# Fitting a helical minibinder to a phage connector protein

The target is a phage gp6-like head-tail connector protein. Its site is a largely helical surface of leucines and aromatic residues, bordered by loops and charged side chains.

Target sequence: MMLEQVKKYLRIDESEDDDFLALLINAAKLDLKDSGVSEPKEKDERYDLAVMLYCALHYENRDPSLKIDKLNFAYQSLILKLKRYGDVDESSTF

Starting binder, 65 residues: MSKRSVFFIRLIISAAEALAGEDSSDDGIDAYFDEFEEWAESEGEDADEEPVRELKNIVKRVARD

In silico complex, binder last:
């Protein structure tokens, strides 16, 4: 269950945004899938961190003082790392 | 946005910078969080919390492999 983990890292104390955060988590999974990163069957900290970055990018887009470019760059970097591991699994001839 | 939300957004930004950086050593990764920790202390926030330590450890593990 990813929602509680996202709230923990974003330090969201209230349940008012729970439905929105759940939608963001699903959107993150779809965006990662569209980028070539499948949801792992077992817990993968890289995948979880990518979901957190996506949520941070989209949860707090009202604050212009945030360094959104850095968040987006890190998200893309994680996608590249995750694709390398997926490519090994996908392309294995053994 | 609450002050705690700004705290954790800035924490996530520091983690993002560490992941984007070229220095994957434990000391290099800690250095990306030093500026966050100084900001947090200047704001009266406690930068030595479980979520901060947990995120640093996650970043170090991801950077190592």
């Amino acid at each position: 269950m990813m929602l509680e983990q996202v709230k923990k890292y974003l330090r969201i104390d209230e349940s008012e945004d729970d439905d929105f955060l759940a939608l963001l988590i699903n959107a993150a999974k779809l965006d990662l899938k569209d980028s070539g990163v499948s949801e792992p069957k077992e817990k993968d900290e890289r995948y979880d961190l990518a979901v957190m970055l996506y949520c941070a990018l989209h949860y707090e887009n009202r604050d212009p003082s945030l360094k959104i470019d850095k968040l987006n760059f890190a998200y893309q970097s994680l996608i590249l790392k995750l694709k390398r591991y997926g490519d090994v699994d996908e392309s294995s001839t053994f | 946005m609450s002050k705690r939300s700004v705290f954790f957004i800035r924490l996530i930004i520091s983690a993002a910078e560490a992941l984007a950086g070229e220095d994957s050593s434990d000391d290099g990764i800690d250095a990306y969080f030093d500026e966050f920790e100084e900001w947090a202390e200047s704001e009266g926030e406690d930068a030595d919390e479980e979520p901060v330590r947990e995120l640093k450890n996650i970043v170090k593990r991801v950077a190592r492999d």

The binder's first helix lies across target Tyr9, Ala56, Leu71 and Phe73, while its third forms salt bridges with target Lys8, Arg11 and Glu45. Every structure and binding effect here is inferred by computation, not observed. Each variant is made from, and compared with, the baseline, meaning the best design so far.

## 1. A20L

A20L ranks better than the starting design and becomes the baseline. In helix 1, alanine reaches only target Phe73, whereas leucine also meets Lys70 and Ala74. The larger hydrophobic side chain probably covers this patch more fully, though contacts also shift elsewhere along the helix.

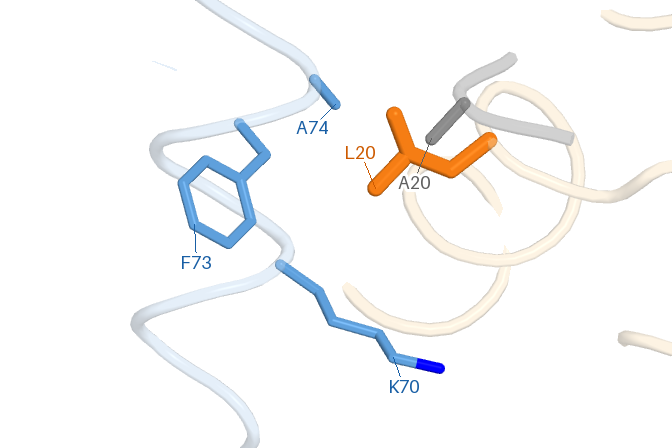
A20L, with the old side chain in gray, the new one in orange, and target Lys70, Phe73 and Ala74 in blue. Only one of the repeated predictions is pictured each time, with dashes for its possible hydrogen bonds; the description keeps to bonds found in a majority of the models.

## 2. F8M/R10K/E50N

F8M/R10K/E50N is predicted to weaken binding sharply. In the baseline, binder Phe8 rests against target Tyr9 and Leu10, binder Arg10 against target Leu66, and binder Glu50, in helix 3, pairs with target Lys8. The variant cannot be placed reliably on the target. Losing the aromatic ring or the salt bridge could each contribute.

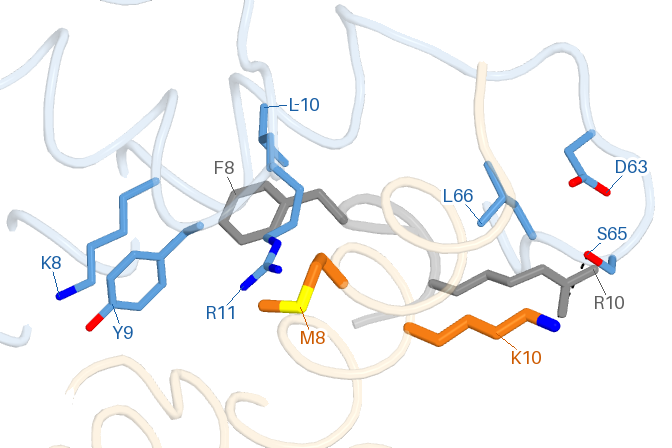
F8M and R10K, with target Tyr9, Leu10, Asp63 and Leu66.

## 3. R10M

R10M ranks worse. Arginine in helix 1 lies along target Leu66, which methionine only grazes, and binder Ile13 loses touch with target Lys67. A hydrophobic neighbor does not always call for a hydrophobic replacement: this target loop also carries Asp63, which may favor a positive charge.

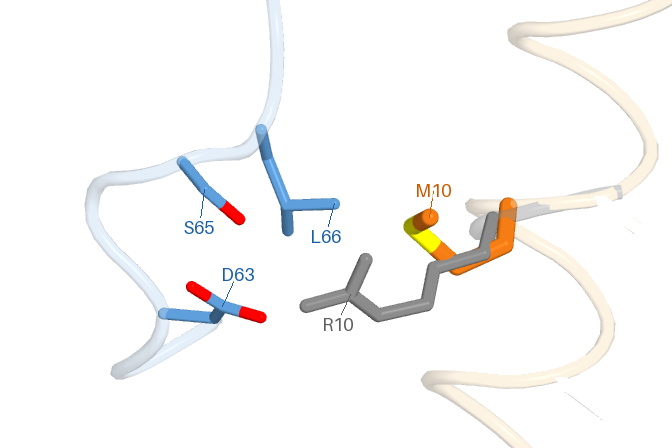
R10M beside target Asp63, Ser65 and Leu66.

## 4. E17A/E45Y/D65S

Together, E17A/E45Y/D65S are predicted to diminish binding. Each removes a salt bridge: binder Glu17 in helix 1 pairs with target Lys67, and the binder's loop residues Glu45 and Asp65 pair with target Arg11 and Arg46, respectively. A hydrogen bond to target Tyr85 also goes. The replacements make little contact, so lost charge pairing is the likely cost.

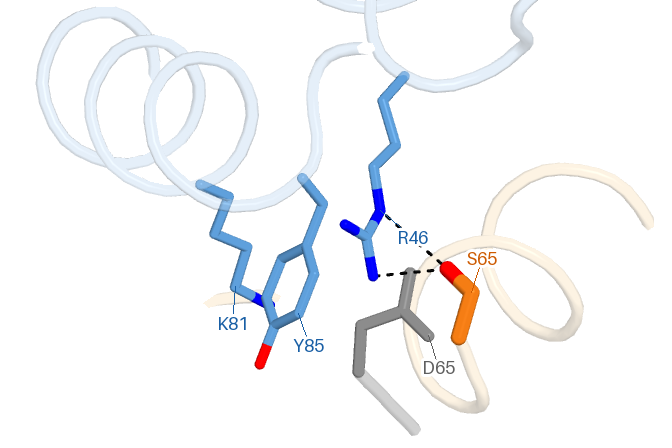
D65S, with target Arg46, Lys81 and Tyr85.

## 5. R4K/F8M/L20M

The variant R4K/F8M/L20M, all in helix 1, ranks worse. Binder Met20 keeps leucine's partners, and Lys4 trades contact with target Arg11 for a salt bridge to target Asp13. Binder Met8 keeps target Leu10 and reaches Tyr59 but loses Tyr9. The missing aromatic contact is a plausible cause, though it is not isolated.

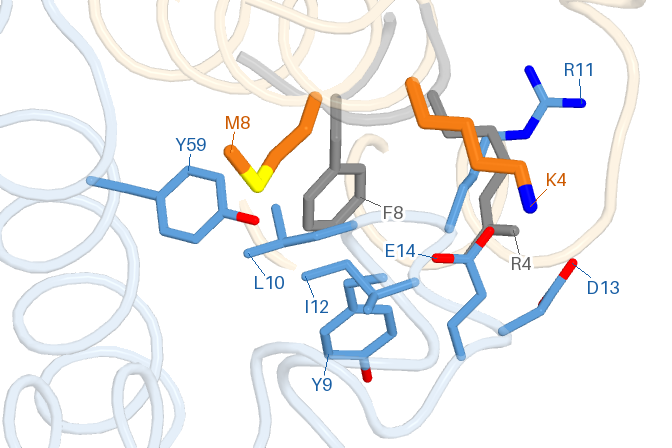
F8M and R4K among target Tyr9, Leu10, Arg11, Asp13 and Tyr59.

## 6. E49Q/L55A

With E49Q/L55A in helix 3, the design ranks far worse. Binder Glu49 forms a salt bridge with target Arg11 in the baseline, and binder Leu55 leans on target Tyr9. Removing both charge and bulk may unseat this helix, but there is no trustworthy model of the new complex to inspect.

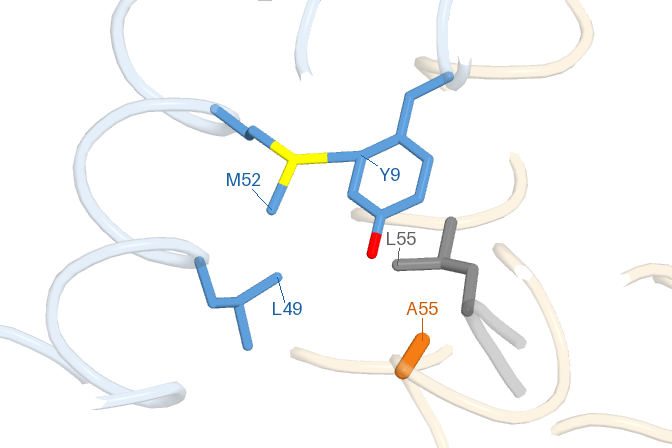
L55A, with target Tyr9, Leu49 and Met52.

## 7. I9Q/E54G

I9Q/E54G is predicted to weaken binding. In helix 1, glutamine keeps isoleucine's contact with target Leu66 but not Asn61. In helix 3, glycine gives up glutamate's salt bridge to target Lys8 and most of its contact with Tyr9. Glycine also tends to destabilize helices, making it the likelier liability.

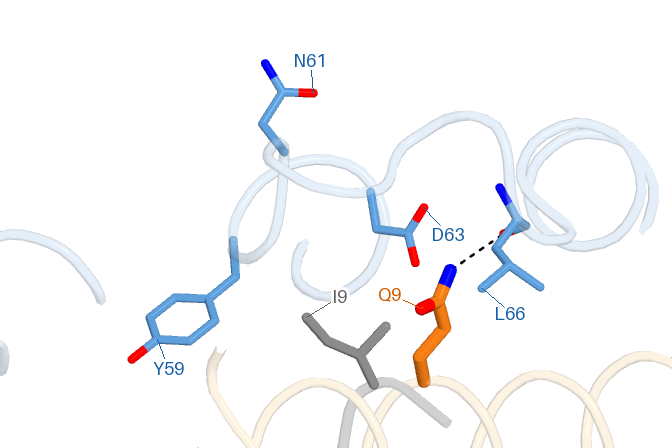
I9Q near target Tyr59, Asn61, Asp63 and Leu66.

## 8. R4I/E17K

The helix 1 pair R4I/E17K ranks worse. Binder Arg4 touches target Arg11, and binder Glu17 engages target Lys67 and Lys70; neither replacement holds a lasting contact. Putting a positive charge opposite those lysines probably turns attraction into repulsion.

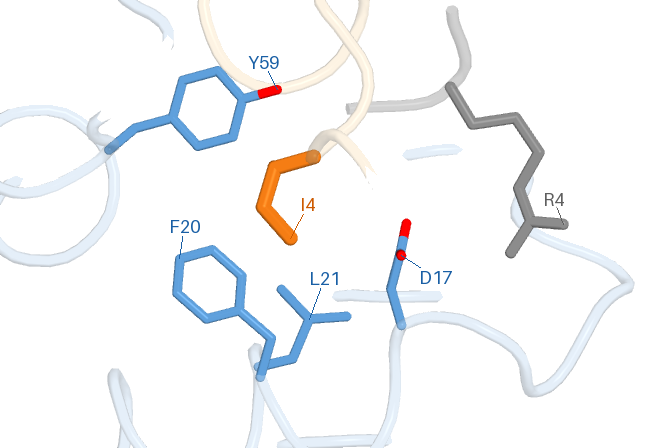
R4I, with the old binder overlaid on the new pose, and target Asp17, Phe20, Leu21 and Tyr59.

## 9. A16L/D65E

A16L/D65E is predicted to diminish binding greatly. In the baseline, Ala16 in binder helix 1 sits against target Leu71, while the terminal Asp65 bonds to target Arg46 and Tyr85. No dependable binding mode emerges for the variant. Since glutamate preserves the charge, crowding by leucine is the more natural suspect.

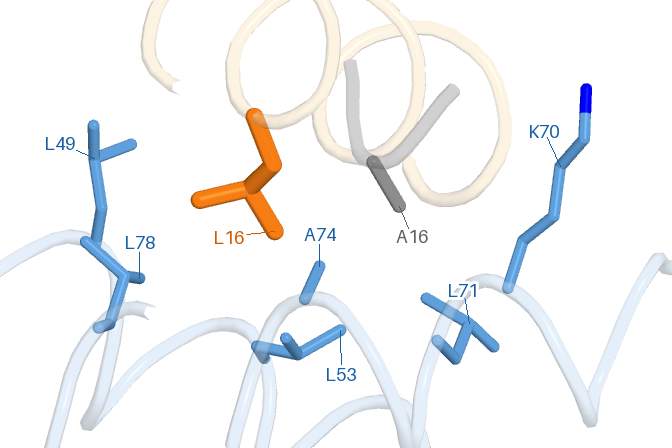
A16L, with target Leu49, Leu53, Leu71 and Ala74.

## 10. R4K/F8L

R4K/F8L ranks worse, leaving A20L as the baseline's only substitution. Binder Lys4 merely brushes target Leu10 and Arg11, and binder Ala16 loses target Leu71. Binder Leu8 retains phenylalanine's partners, target Tyr9 and Leu10, but may fit them less well than a flat ring does.

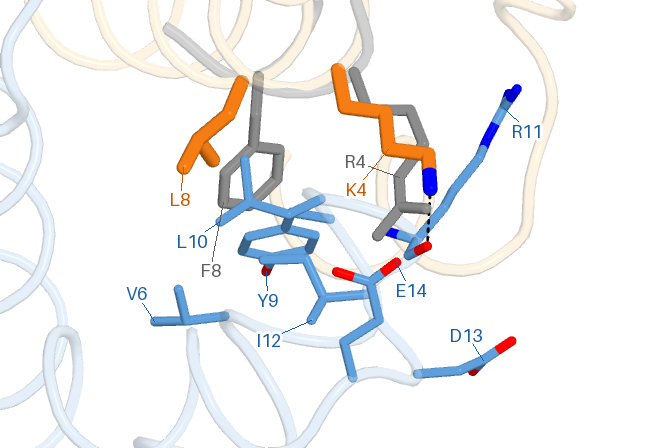
F8L and R4K alongside target Tyr9, Leu10 and Arg11.

## 11. M1S/P51L

M1S/P51L is predicted to strengthen binding, and both substitutions are carried forward. At the binder's N terminus, serine drops methionine's faint contacts with target Glu60 and Asn61. Binder Leu51 touches target Tyr9, where proline also touched Lys8, and binder Glu49 loses its bridge to target Arg11. These contacts do not explain the gain; replacing proline may help helix 3.

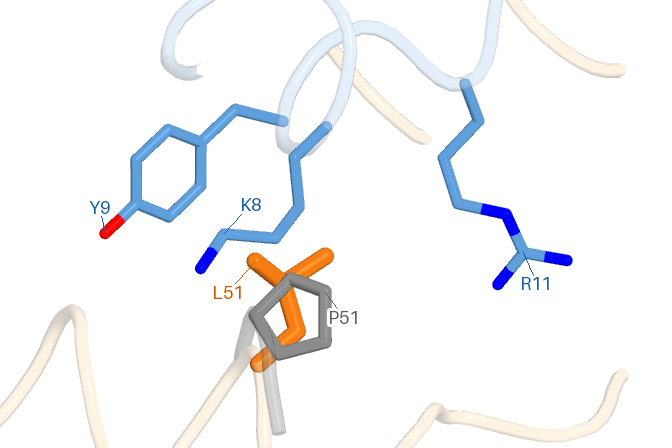
P51L beside target Lys8, Tyr9 and Arg11.

## 12. I12M

I12M ranks better and joins the baseline. From the middle of helix 1, methionine keeps isoleucine's contacts with target Met52, Leu53 and Ala56 but releases Leu71. Binder Val62 meanwhile gains target Glu45 and Leu49. The flexible, unbranched side chain may let both helices settle more comfortably.

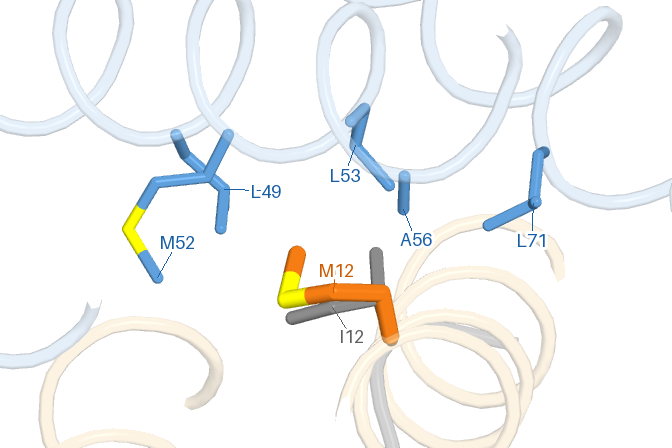
I12M, with target Met52, Leu53, Ala56 and Leu71.

## 13. E17L/L19G

E17L/L19G ranks far worse. Binder Leu17 still touches target Lys70 but cannot replace the salt bridge to Lys67. Binder Gly19 abandons leucine's contacts with target Leu49 and Ala74 and may loosen helix 1. New contacts around target Arg11 and Glu14 apparently do not compensate.

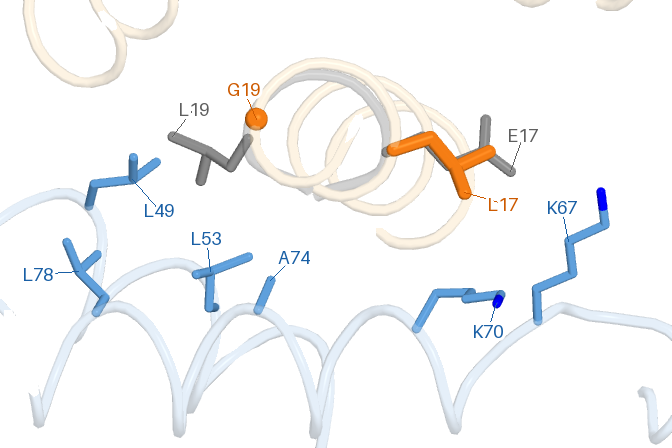
E17L and L19G, with target Leu49, Lys67, Lys70 and Ala74.

## 14. D65Q

D65Q leaves predicted binding essentially unchanged and is not retained. At the binder's C terminus, glutamine loses aspartate's salt bridge to target Arg46, but stays against Arg46 and Tyr85 and makes backbone hydrogen bonds with target Lys81 and Tyr85. The exchange seems roughly even.

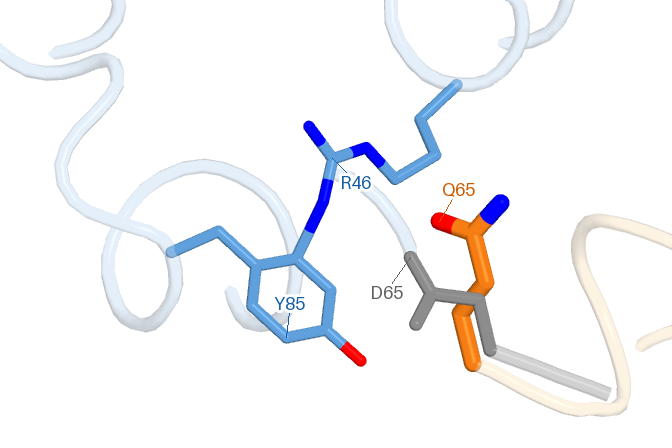
D65Q next to target Arg46 and Tyr85.

## 15. V6A/I9Q/D65Q

V6A/I9Q/D65Q is predicted to boost binding and becomes the baseline. Binder position 6 makes no persistent contact before or after. Binder Gln9 keeps isoleucine's contacts with target Ala56 and Leu66 and adds hydrogen bonds to the target backbone at Ala56 and Tyr59. Binder Gln65 hydrogen-bonds to target Arg46 and Tyr85.

Since D65Q alone is neutral, the new bonds from Gln9 are an appealing explanation, although V6A may contribute. Those bonds are absent in variant 7, where I9Q accompanies E54G on an earlier baseline, so context seems to matter.

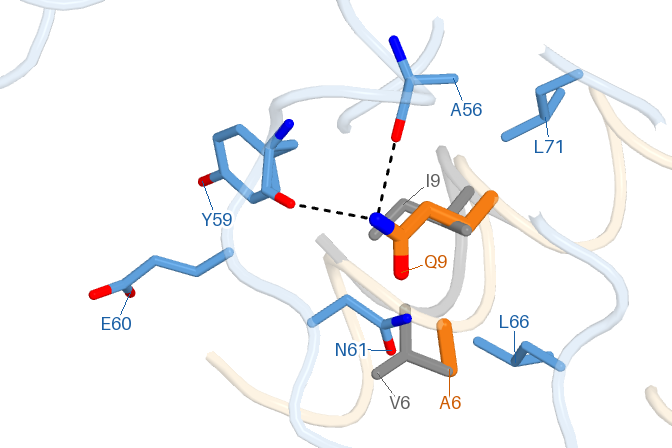
I9Q and V6A, with target Ala56, Tyr59, Glu60 and Leu66.

## 16. S5A/E38R

S5A/E38R ranks better, and both substitutions are kept. Binder Ala5 touches target Tyr59 just as serine does, and position 38, in helix 2, has no stable target partner either way. The contacts offer no clear reason, though alanine may better suit a helix lying against an aromatic ring.

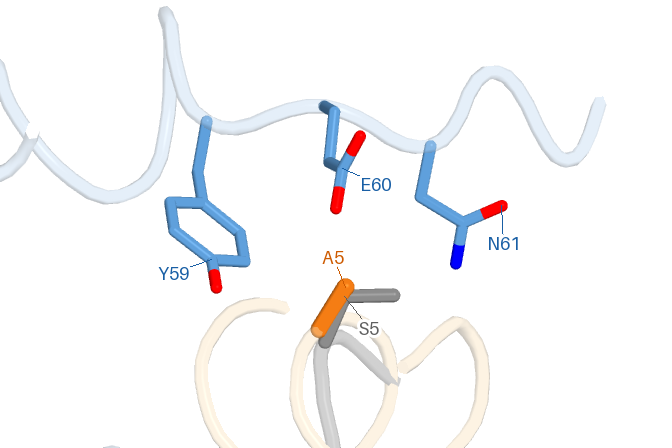
S5A beside target Tyr59, Glu60 and Asn61.

## What this target wants from a binder

The best design is variant 16, which carries M1S/S5A/V6A/I9Q/I12M/A20L/E38R/P51L/D65Q and ranks far better than the start, with a confidently predicted interface.

Final sequence: SSKRAAFFQRLMISAAEALLGEDSSDDGIDAYFDEFERWAESEGEDADEELVRELKNIVKRVARQ

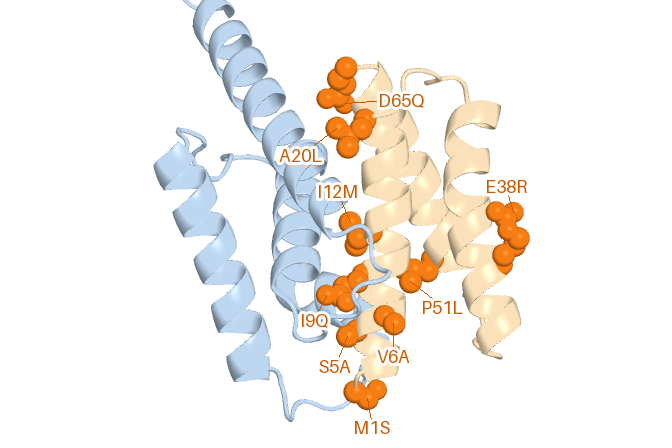
The final complex, with the target pale blue, the binder pale orange, and side chains that differ from the start as orange spheres.

The predictions favor a hydrophobic face on helix 1 with carefully matched sizes. Aromatic Phe8 sits among target Tyr9, Leu10 and Tyr59, flexible Met12 against target Met52, Leu53 and Ala56, and small Ala16 against target Leu71. Binder Leu19 and Leu20 extend this face over target Leu49, Phe73 and Ala74. A polar residue can fit where it finds partners, as binder Gln9 does with the target backbone. From helix 3, Leu51 and Leu55 add cover for target Tyr9.

Around this core, the models favor complementary charges: binder Glu17, Glu45 and Glu54 face target Lys67, Arg11 and Lys8, while binder Arg4, Arg10 and Arg61 face target Glu14, Asp63 and Glu45. Binder position 65 accepts aspartate or glutamine.

The predictions argue against methinine-for-arginine replacement at binder position 10, that is, R10M. They also disfavor variants that remove the ring at 8, enlarge 16, shrink 55, put glycine in the interface helices, or strip the acid from 17. Those warnings come from combined substitutions, so each is less certain on its own.